# Reading nanobody swaps against a DUF3088 family protein

The target, a DUF3088 family protein from an unclassified Ensifer: MTTQKLFLLTPGFEADGEKQFCPDCMLLEGVLAVFGQETAGLEVVRVPFAKPRKLLVDLVGEEHQSCPALVREVNGRLVAIDDPKQILAVLHEDFGIPTARGMA

The starting nanobody: EVQLVESGGGLVQAGGSLRLSCAASGFTSSDYHTTWYRQAPGKEREWVAAILSSGMTFYADSVKGRFTISRDNSKNTVYLQMNSLKPEDTAVYYCNVRDRSYTREEDDYWGQGTQVTVSS

This is the structural model for those sequences.
């Protein structure tokens, strides 16, 4: 198993003149808070909302700087997953968190 | 033209240290992602460590805590500091660069490799 990093937007950012948060990132923040023992080996990188998000641009390109993103090595390359359902599935498989009810 | 030259390999006893260098010419290494791979005789090439243009680093579990990847922009060079070396670290080490986002296919450039041999 190689290094895995989960990228989340820092909660409580300003966008379009108002305070906002990323709903998918907050879902994962809740998972980390409740299942912290299971996910203790997962590195979490919180990035600011402002673009360019250099850490993400390096991984997935300038057009897709969305969070959340889970980055891991597969077959000699780093790959990024940005679908929350797929991220939860990987966390279940690799860290043993419970399955997400209602997400198939 | 992009060129990469690895150096710093050699013979070392178990528990020893080596520092590999990947010197770049024809481009600025801080604009690229650099990855170290290794290949032992009769085995598949193994991903070892990467440093992205942002400076973010990643390691294979087999080397985490023992190896450190770093970049010196003034020398246009990426280093792999290898500590606590084990016989299973014996391999030819290659550096590789990518000029776009790490997860997208792009032009790859490879060095010719440097041999690391760890004796017990």
């Amino acid at each position: 198993m190689t290094t895995q990093k989960l990228f989340l937007l820092t909660p409580g950012f300003e966008a379009d003149g108002e305070k906002q948060f990323c709903p998918d990132c907050m879902l994962l923040e809740g998972v980390l808070a409740v299942f912290g023992q299971e996910t203790a080996g997962l590195e979490v990188v919180r990035v600011p909302f402002a673009k360019p998000r250099k850490l993400l641009v390096d991984l997935v390109g300038e057009e897709h700087q969305s969070c959340p993103a889970l980055v891991r090595e597969v077959n000699g390359r780093l790959v990024a997953i940005d679908d929350p359902k797929q991220i939860l599935a990987v966390l279940h498989e690799d860290f043993g968190i419970p399955t997400a009810r209602g997400m198939a | 033209e992009v060129q990469l030259v690895e150096s710093g390999g050699g013979l070392v006893q178990a528990g020893g240290s080596l520092r590999l260098s990947c010197a770049a010419s024809g481009f600025t290494s801080s604009d690229y992602h650099t990855t170290w791979y290794r290949q032992a005789p009769g085995k598949e090439r193994e991903w070892v460590a990467a440093i992205l243009s942002s400076g973010m680093t990643f390691y294979a579990d087999s080397v985490k805590g023992r190896f450190t990847i770093s970049r010196d922009n003034s020398k246009n060079t990426v280093y792999l500091q290898m500590n606590s070396l084990k016989p299973e670290d014996t391999a030819v080490y290659y550096c590789n660069v990518r000029d776009r986002s790490y997860t997208r296919e792009e032009d790859d450039y490879w060095g010719q490799g440097t041999q690391v041999t760890v004796s017990s």

The site spans a target helix carrying D58 and L59, strands bearing K5, F7, V71, R77 and L78, and the N-terminus. Numbering is sequential along each chain, with no antibody scheme. All structures and binding changes here come from computation, not from experiment.

Each candidate is compared with the parent, the best design so far. Swaps are always in the nanobody, and they carry forward only when a candidate becomes the parent.

## F58I, R100D and T103Q

F58 rests on target K5, V71 and L78, R100 grazes target D58, and T103 hydrogen-bonds to target L59. What do F58I, R100D and T103Q do?

The set is predicted to be severely damaging, with no reliable pose. Losing the ring or placing an acid near target D58 could be responsible.

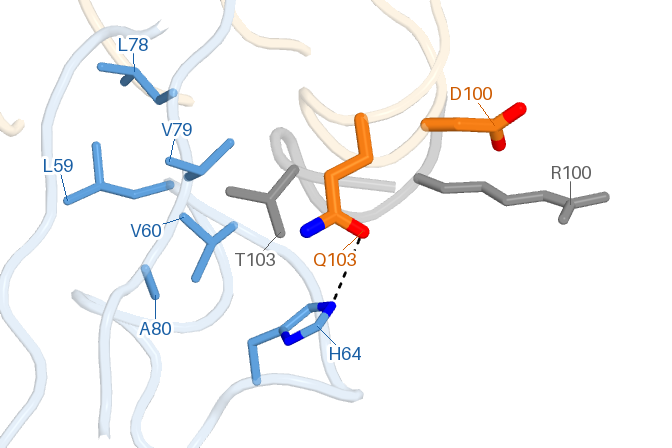
T103Q and R100D near target L59, V60 and V79, with old side chains gray, new ones orange and target residues blue. In every panel, a dashed line is a polar contact in that particular model; the text goes by what most predictions agree on, which may be fewer bonds.

## S54Y and T103G

In CDR2, S54 hydrogen-bonds to target D58, while CDR3's T103 lies against target L59 and V79. How does S54Y with T103G fare?

This pair is predicted to be highly damaging, and its placement is uncertain. Tyrosine may not fit where serine bonds, and glycine may loosen the loop.

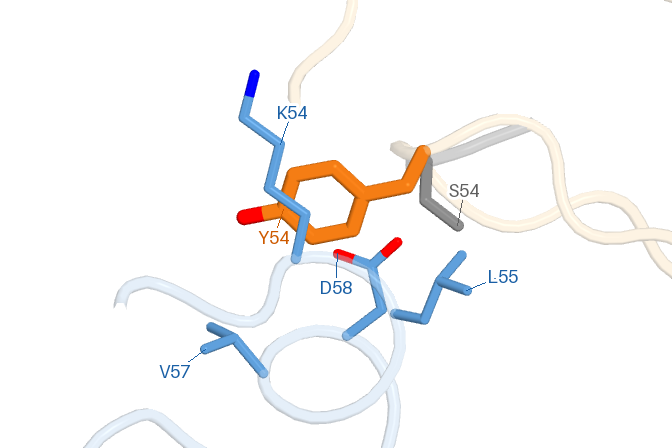
S54Y on the parent's pose, near target K54, V57 and D58.

## S54I and Y59V

S54 bonds to target D58, and Y59's backbone to target T3. What follows from S54I and Y59V?

A heavily damaging change is predicted, without a trustworthy complex. Valine retains a backbone but isoleucine has no hydroxyl, making position 54 the likelier cause.

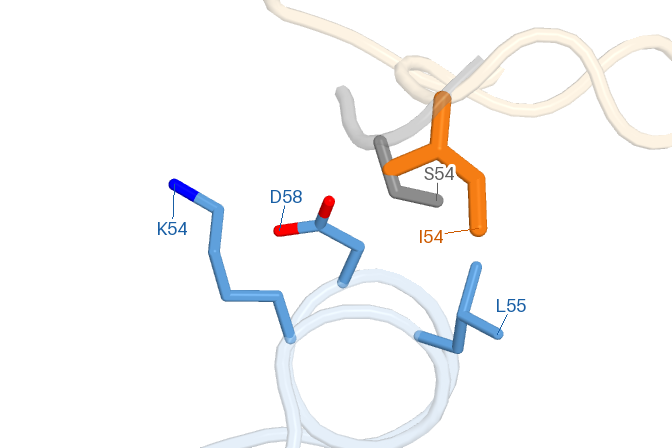
S54I beside target K54, L55 and D58.

## H33N, S54Y and R98H

Both H33, in CDR1, and S54 bond to target D58, while R98 brushes target R77. What about H33N, S54Y and R98H?

Together they are predicted to be very damaging. No dependable pose emerges, perhaps because both partners of target D58 change at once.

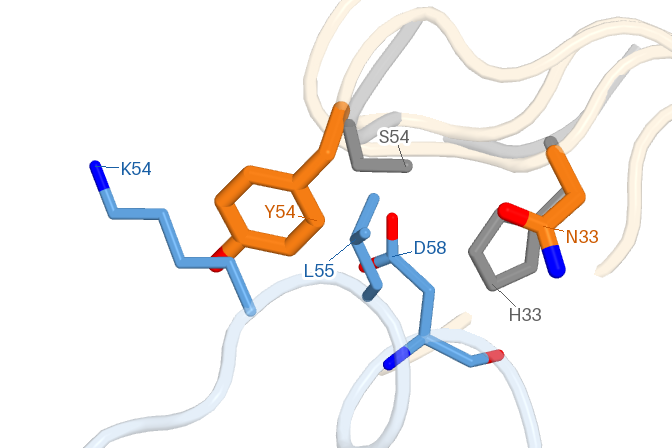
S54Y and H33N on the parent's pose, near target K54, L55 and D58.

## S54Y, R98H and S101K

S54 meets target D58, R98 skims target R77, and S101 touches target V60. How do S54Y, R98H and S101K compare?

This candidate is predicted to be severely damaging and cannot be placed confidently. The recurring loss of S54 is suggestive, though that swap never comes alone.

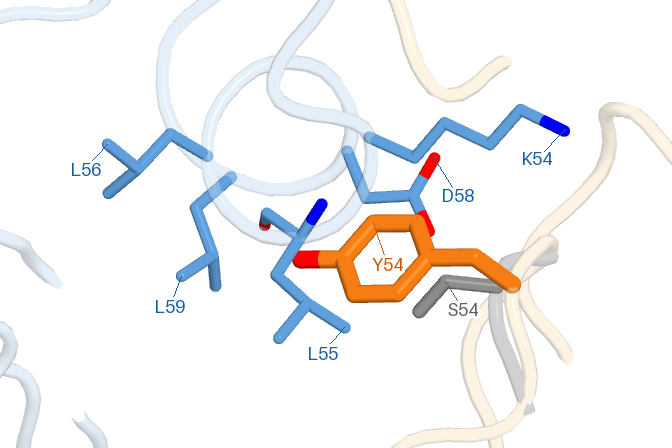
S54Y on the parent's pose, near target K54, D58 and L59.

## H33I, R100A and S101Y

H33 bonds to the backbone of target D58, R100 grazes that residue, and S101 sits against target V60. What do H33I, R100A and S101Y bring?

The trio is predicted to be advantageous and becomes the parent. I33 contacts target L59, A100 meets target D58, and Y101 rests on target G61 while bonding to target E62's backbone. The nanobody's S30 and D31 engage target K54, while its Y102 lets go of target D58, R77 and L78. Nonpolar packing on the helix may help, but no swap can be credited alone.

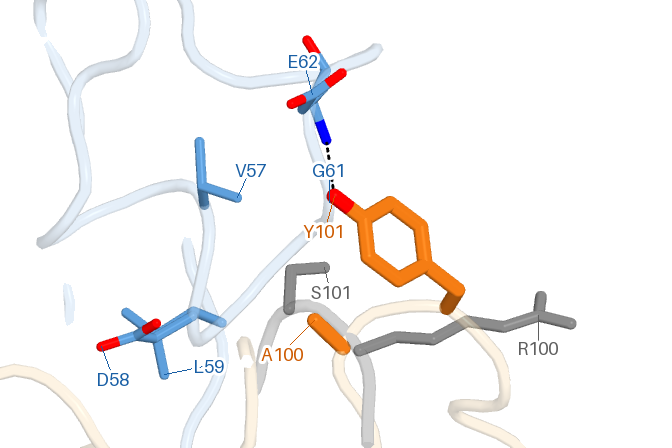
S101Y and R100A near target D58, G61 and E62, with the parent overlaid on the candidate's pose.

## F58E, A100S and T103E

F58 covers target K5, V71 and L78, A100 touches target D58, and T103's backbone now bonds to target R77. What happens with F58E, A100S and T103E?

The prediction is strongly damaging, with no credible pose. Glutamate probably suits the greasy patch under F58 poorly, despite the nearby lysine.

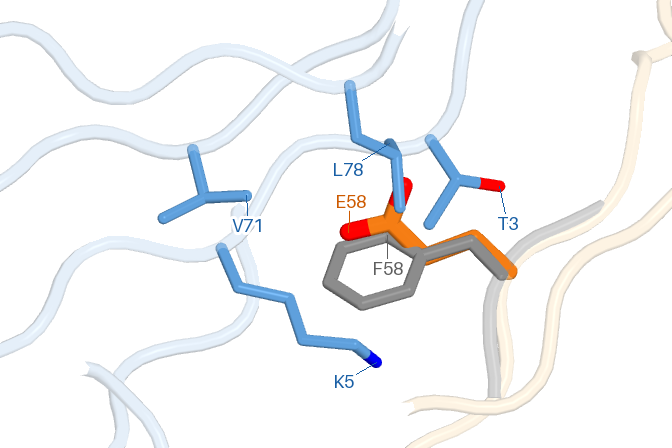
F58E on the parent's pose, near target K5, V71 and L78.

## I33R, S53H and F58L

I33 lies on target L59, S53 bonds to target K54 and D58, and F58 covers the target's strands. How do I33R, S53H and F58L fare?

They are predicted to be highly damaging, leaving the binding mode unresolved. Charge against a leucine, a bulkier residue at 53 and the missing ring could each contribute.

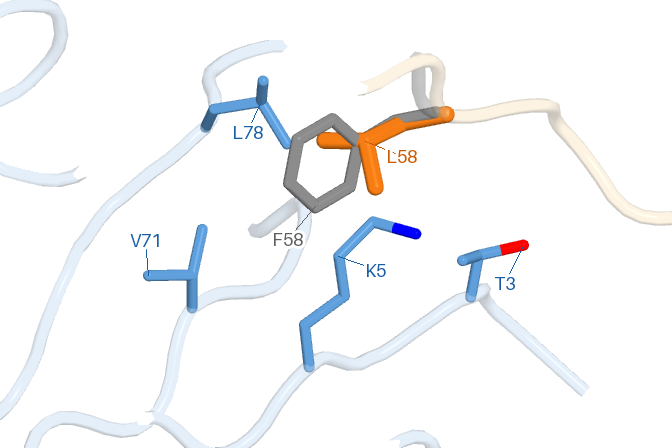
F58L on the parent's pose, near target K5, V71 and L78.

## S54W, F58Q and Y59L

S54 bonds to target D58, F58 presses on target V71 and L78, and Y59 now only grazes target T3. What results from S54W, F58Q and Y59L?

A severely damaging outcome is predicted, and no pose is convincing. Tryptophan may crowd the helix, while glutamine offers less nonpolar surface than phenylalanine.

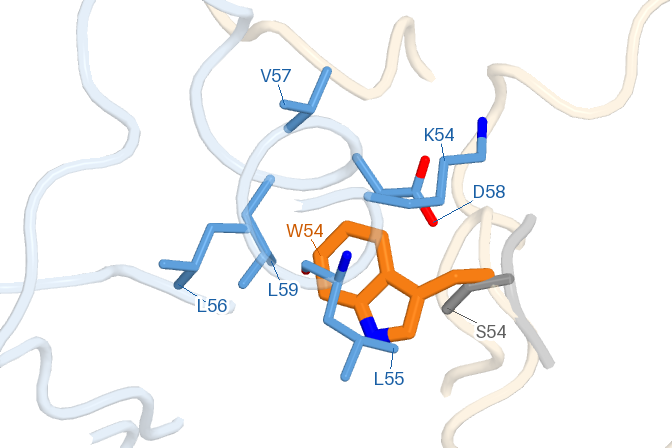
S54W on the parent's pose, near target K54, L55 and D58.

## S54M and F58V

S54 holds target D58, and F58 spans target K5, V71 and L78. What is the effect of S54M with F58V?

The pair is predicted to be very damaging, with no settled pose. Methionine cannot copy the hydroxyl's bond, and valine may be too short to cover the patch.

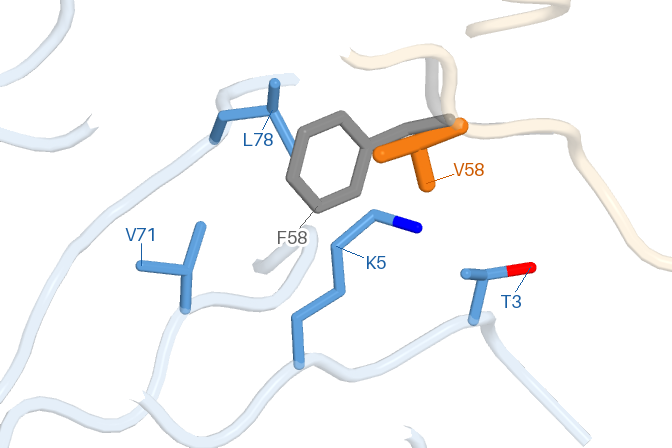
F58V on the parent's pose, near target K5, V71 and L78.

## S53D, Y59D and R104Y

S53 bonds to target K54 and D58, while Y59 and R104 brush target T3 and R77, respectively. What do S53D, Y59D and R104Y do?

They are predicted to be heavily damaging. D53 forms a salt bridge with target K54, D59 bonds to target T3, and Y104 makes no lasting contact. However, D53 also sits near the like-charged target D58, and the nanobody's S54 loses a bond to that residue. Repulsion plausibly outweighs the gains.

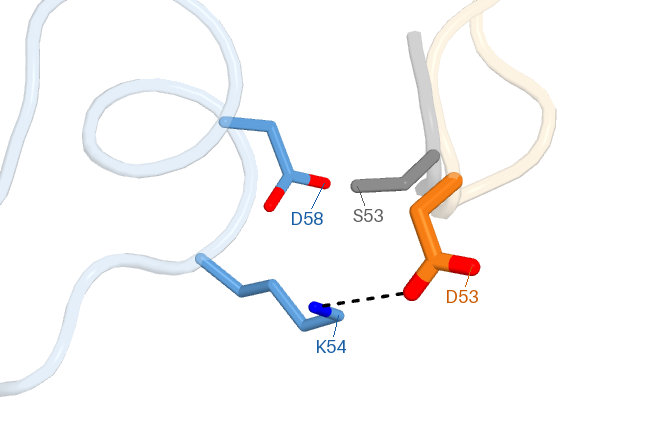
S53D beside target K54 and D58.

## S54Y, A100P and T103G

S54 and A100 both meet target D58, and T103's backbone bonds to target R77. How do S54Y, A100P and T103G compare?

The combination is predicted to be strongly damaging. Y54 lies on target K54 without bonding to target D58, P100 keeps alanine's contact, and G103 disengages. CDR1 also loses its hold on target K54. A new salt bridge from nanobody E105 to target R77 apparently cannot offset the weakened grip on the helix.

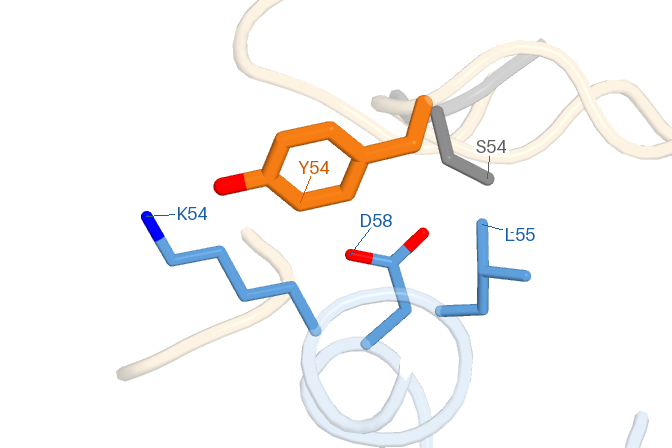
S54Y beside target K54, L55 and D58.

## L52D and M56L

L52 leans on target D58, and M56 nestles among target K5, F7, V45 and L55. What follows from L52D and M56L?

These swaps are predicted to be advantageous, giving a new parent. D52, L56 and F58 all contact target L59, and L56 keeps target K5 and F7. Framework D61 and K64 add bonds to the target's N-terminus. Closer packing around target L59 may help, though the contacts do not explain why an acid suits position 52.

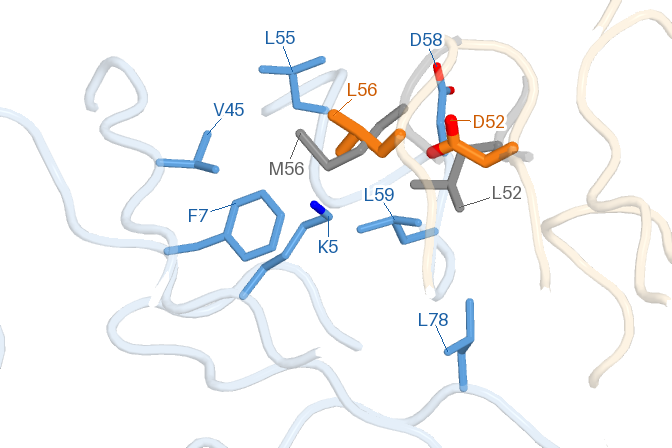
M56L and L52D near target K5, F7, D58 and L59.

## D52Y and S54Q

D52 touches target L59, and S54 bonds to target D58. What happens with D52Y and S54Q?

The change is predicted to be severely damaging, and the pose becomes unreliable. Both side chains grow, possibly pushing CDR2 off the helix even though glutamine can donate hydrogen bonds.

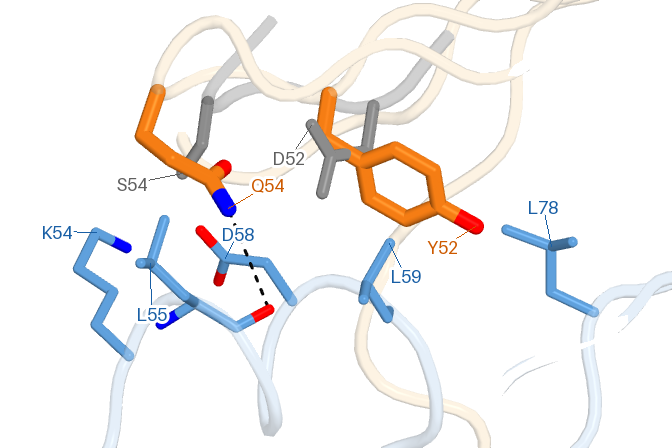
D52Y and S54Q near target K54, D58 and L59.

## S29L and L56M

S29 has no stable target contact, while L56 sits against target K5, F7 and L59. How do S29L and L56M fare?

They are predicted to be tolerated, with essentially no change, so the parent stays. L29 remains unengaged, and M56 trades target L59 for V45 and L55. This patch seems to accept either hydrophobic side chain.

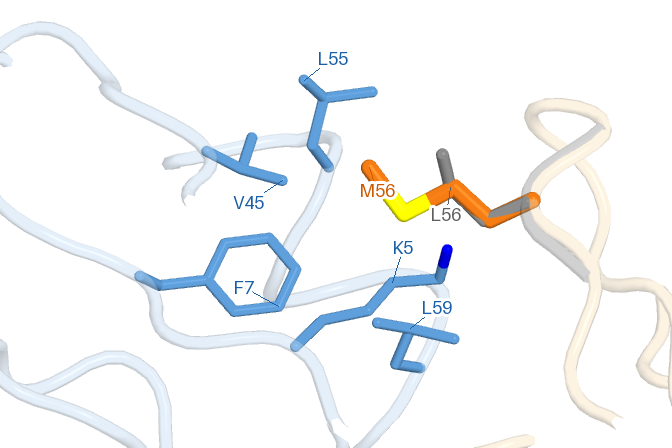
L56M among target K5, F7, V45, L55 and L59.

## D31N, D52G and R98Y

D31 lies near target D58 and R98 against target R77, both like-charge pairings, while D52 touches target L59. What do D31N, D52G and R98Y bring?

This set is predicted to be advantageous and is kept. N31 and G52 only graze target D58 and L59, respectively. Y98 rests on target R77 and bonds to the backbone of target L78, which nanobody I33 now also contacts. Relief of repulsion is a likely reason, though the swaps are not separated.

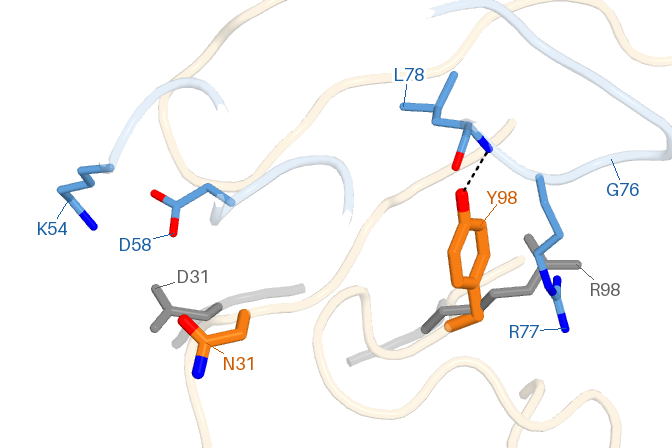
R98Y and D31N near target D58, R77 and L78.

## What this target wants

The best design overall carries D31N, H33I, L52G, M56L, R98Y, R100A and S101Y. It is predicted to bind far better than the start, with a confidently modelled interface.

Its sequence: EVQLVESGGGLVQAGGSLRLSCAASGFTSSNYITTWYRQAPGKEREWVAAIGSSGLTFYADSVKGRFTISRDNSKNTVYLQMNSLKPEDTAVYYCNVYDAYYTREEDDYWGQGTQVTVSS

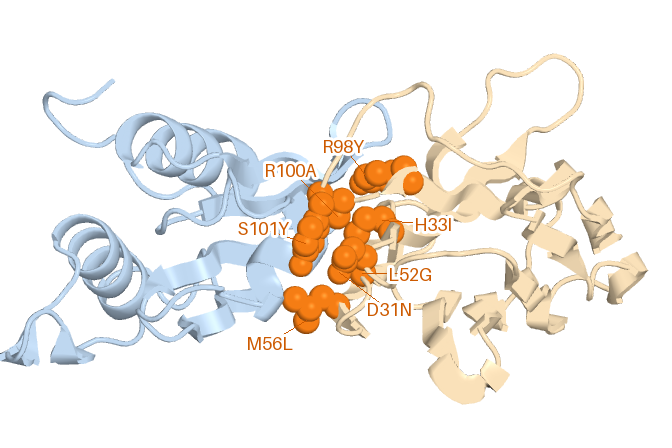
The final complex, with the target pale blue, the nanobody pale orange and side chains that differ from the start as orange spheres.

The predictions favor small hydroxyl side chains at nanobody positions 53 and 54, bonding to target D58. They also favor F58 over target K5, V71 and L78, leucine or methionine at 56 by target F7, and nonpolar I33 and A100 against target L59. Tyrosines suit 98, on target R77, and 101, by the helix, while 52 accommodates glycine. Backbone bonds from nanobody T57 and Y59 to target K5 and T3, framework contacts, and a salt bridge from nanobody D108 to target R77 complete the interface.

The predictions disfavor enlarging S54, replacing F58, and putting acids at 31 or 53 near target D58 or arginine at 98 beside target R77. Because every swap comes with others, these preferences remain inferences from combinations.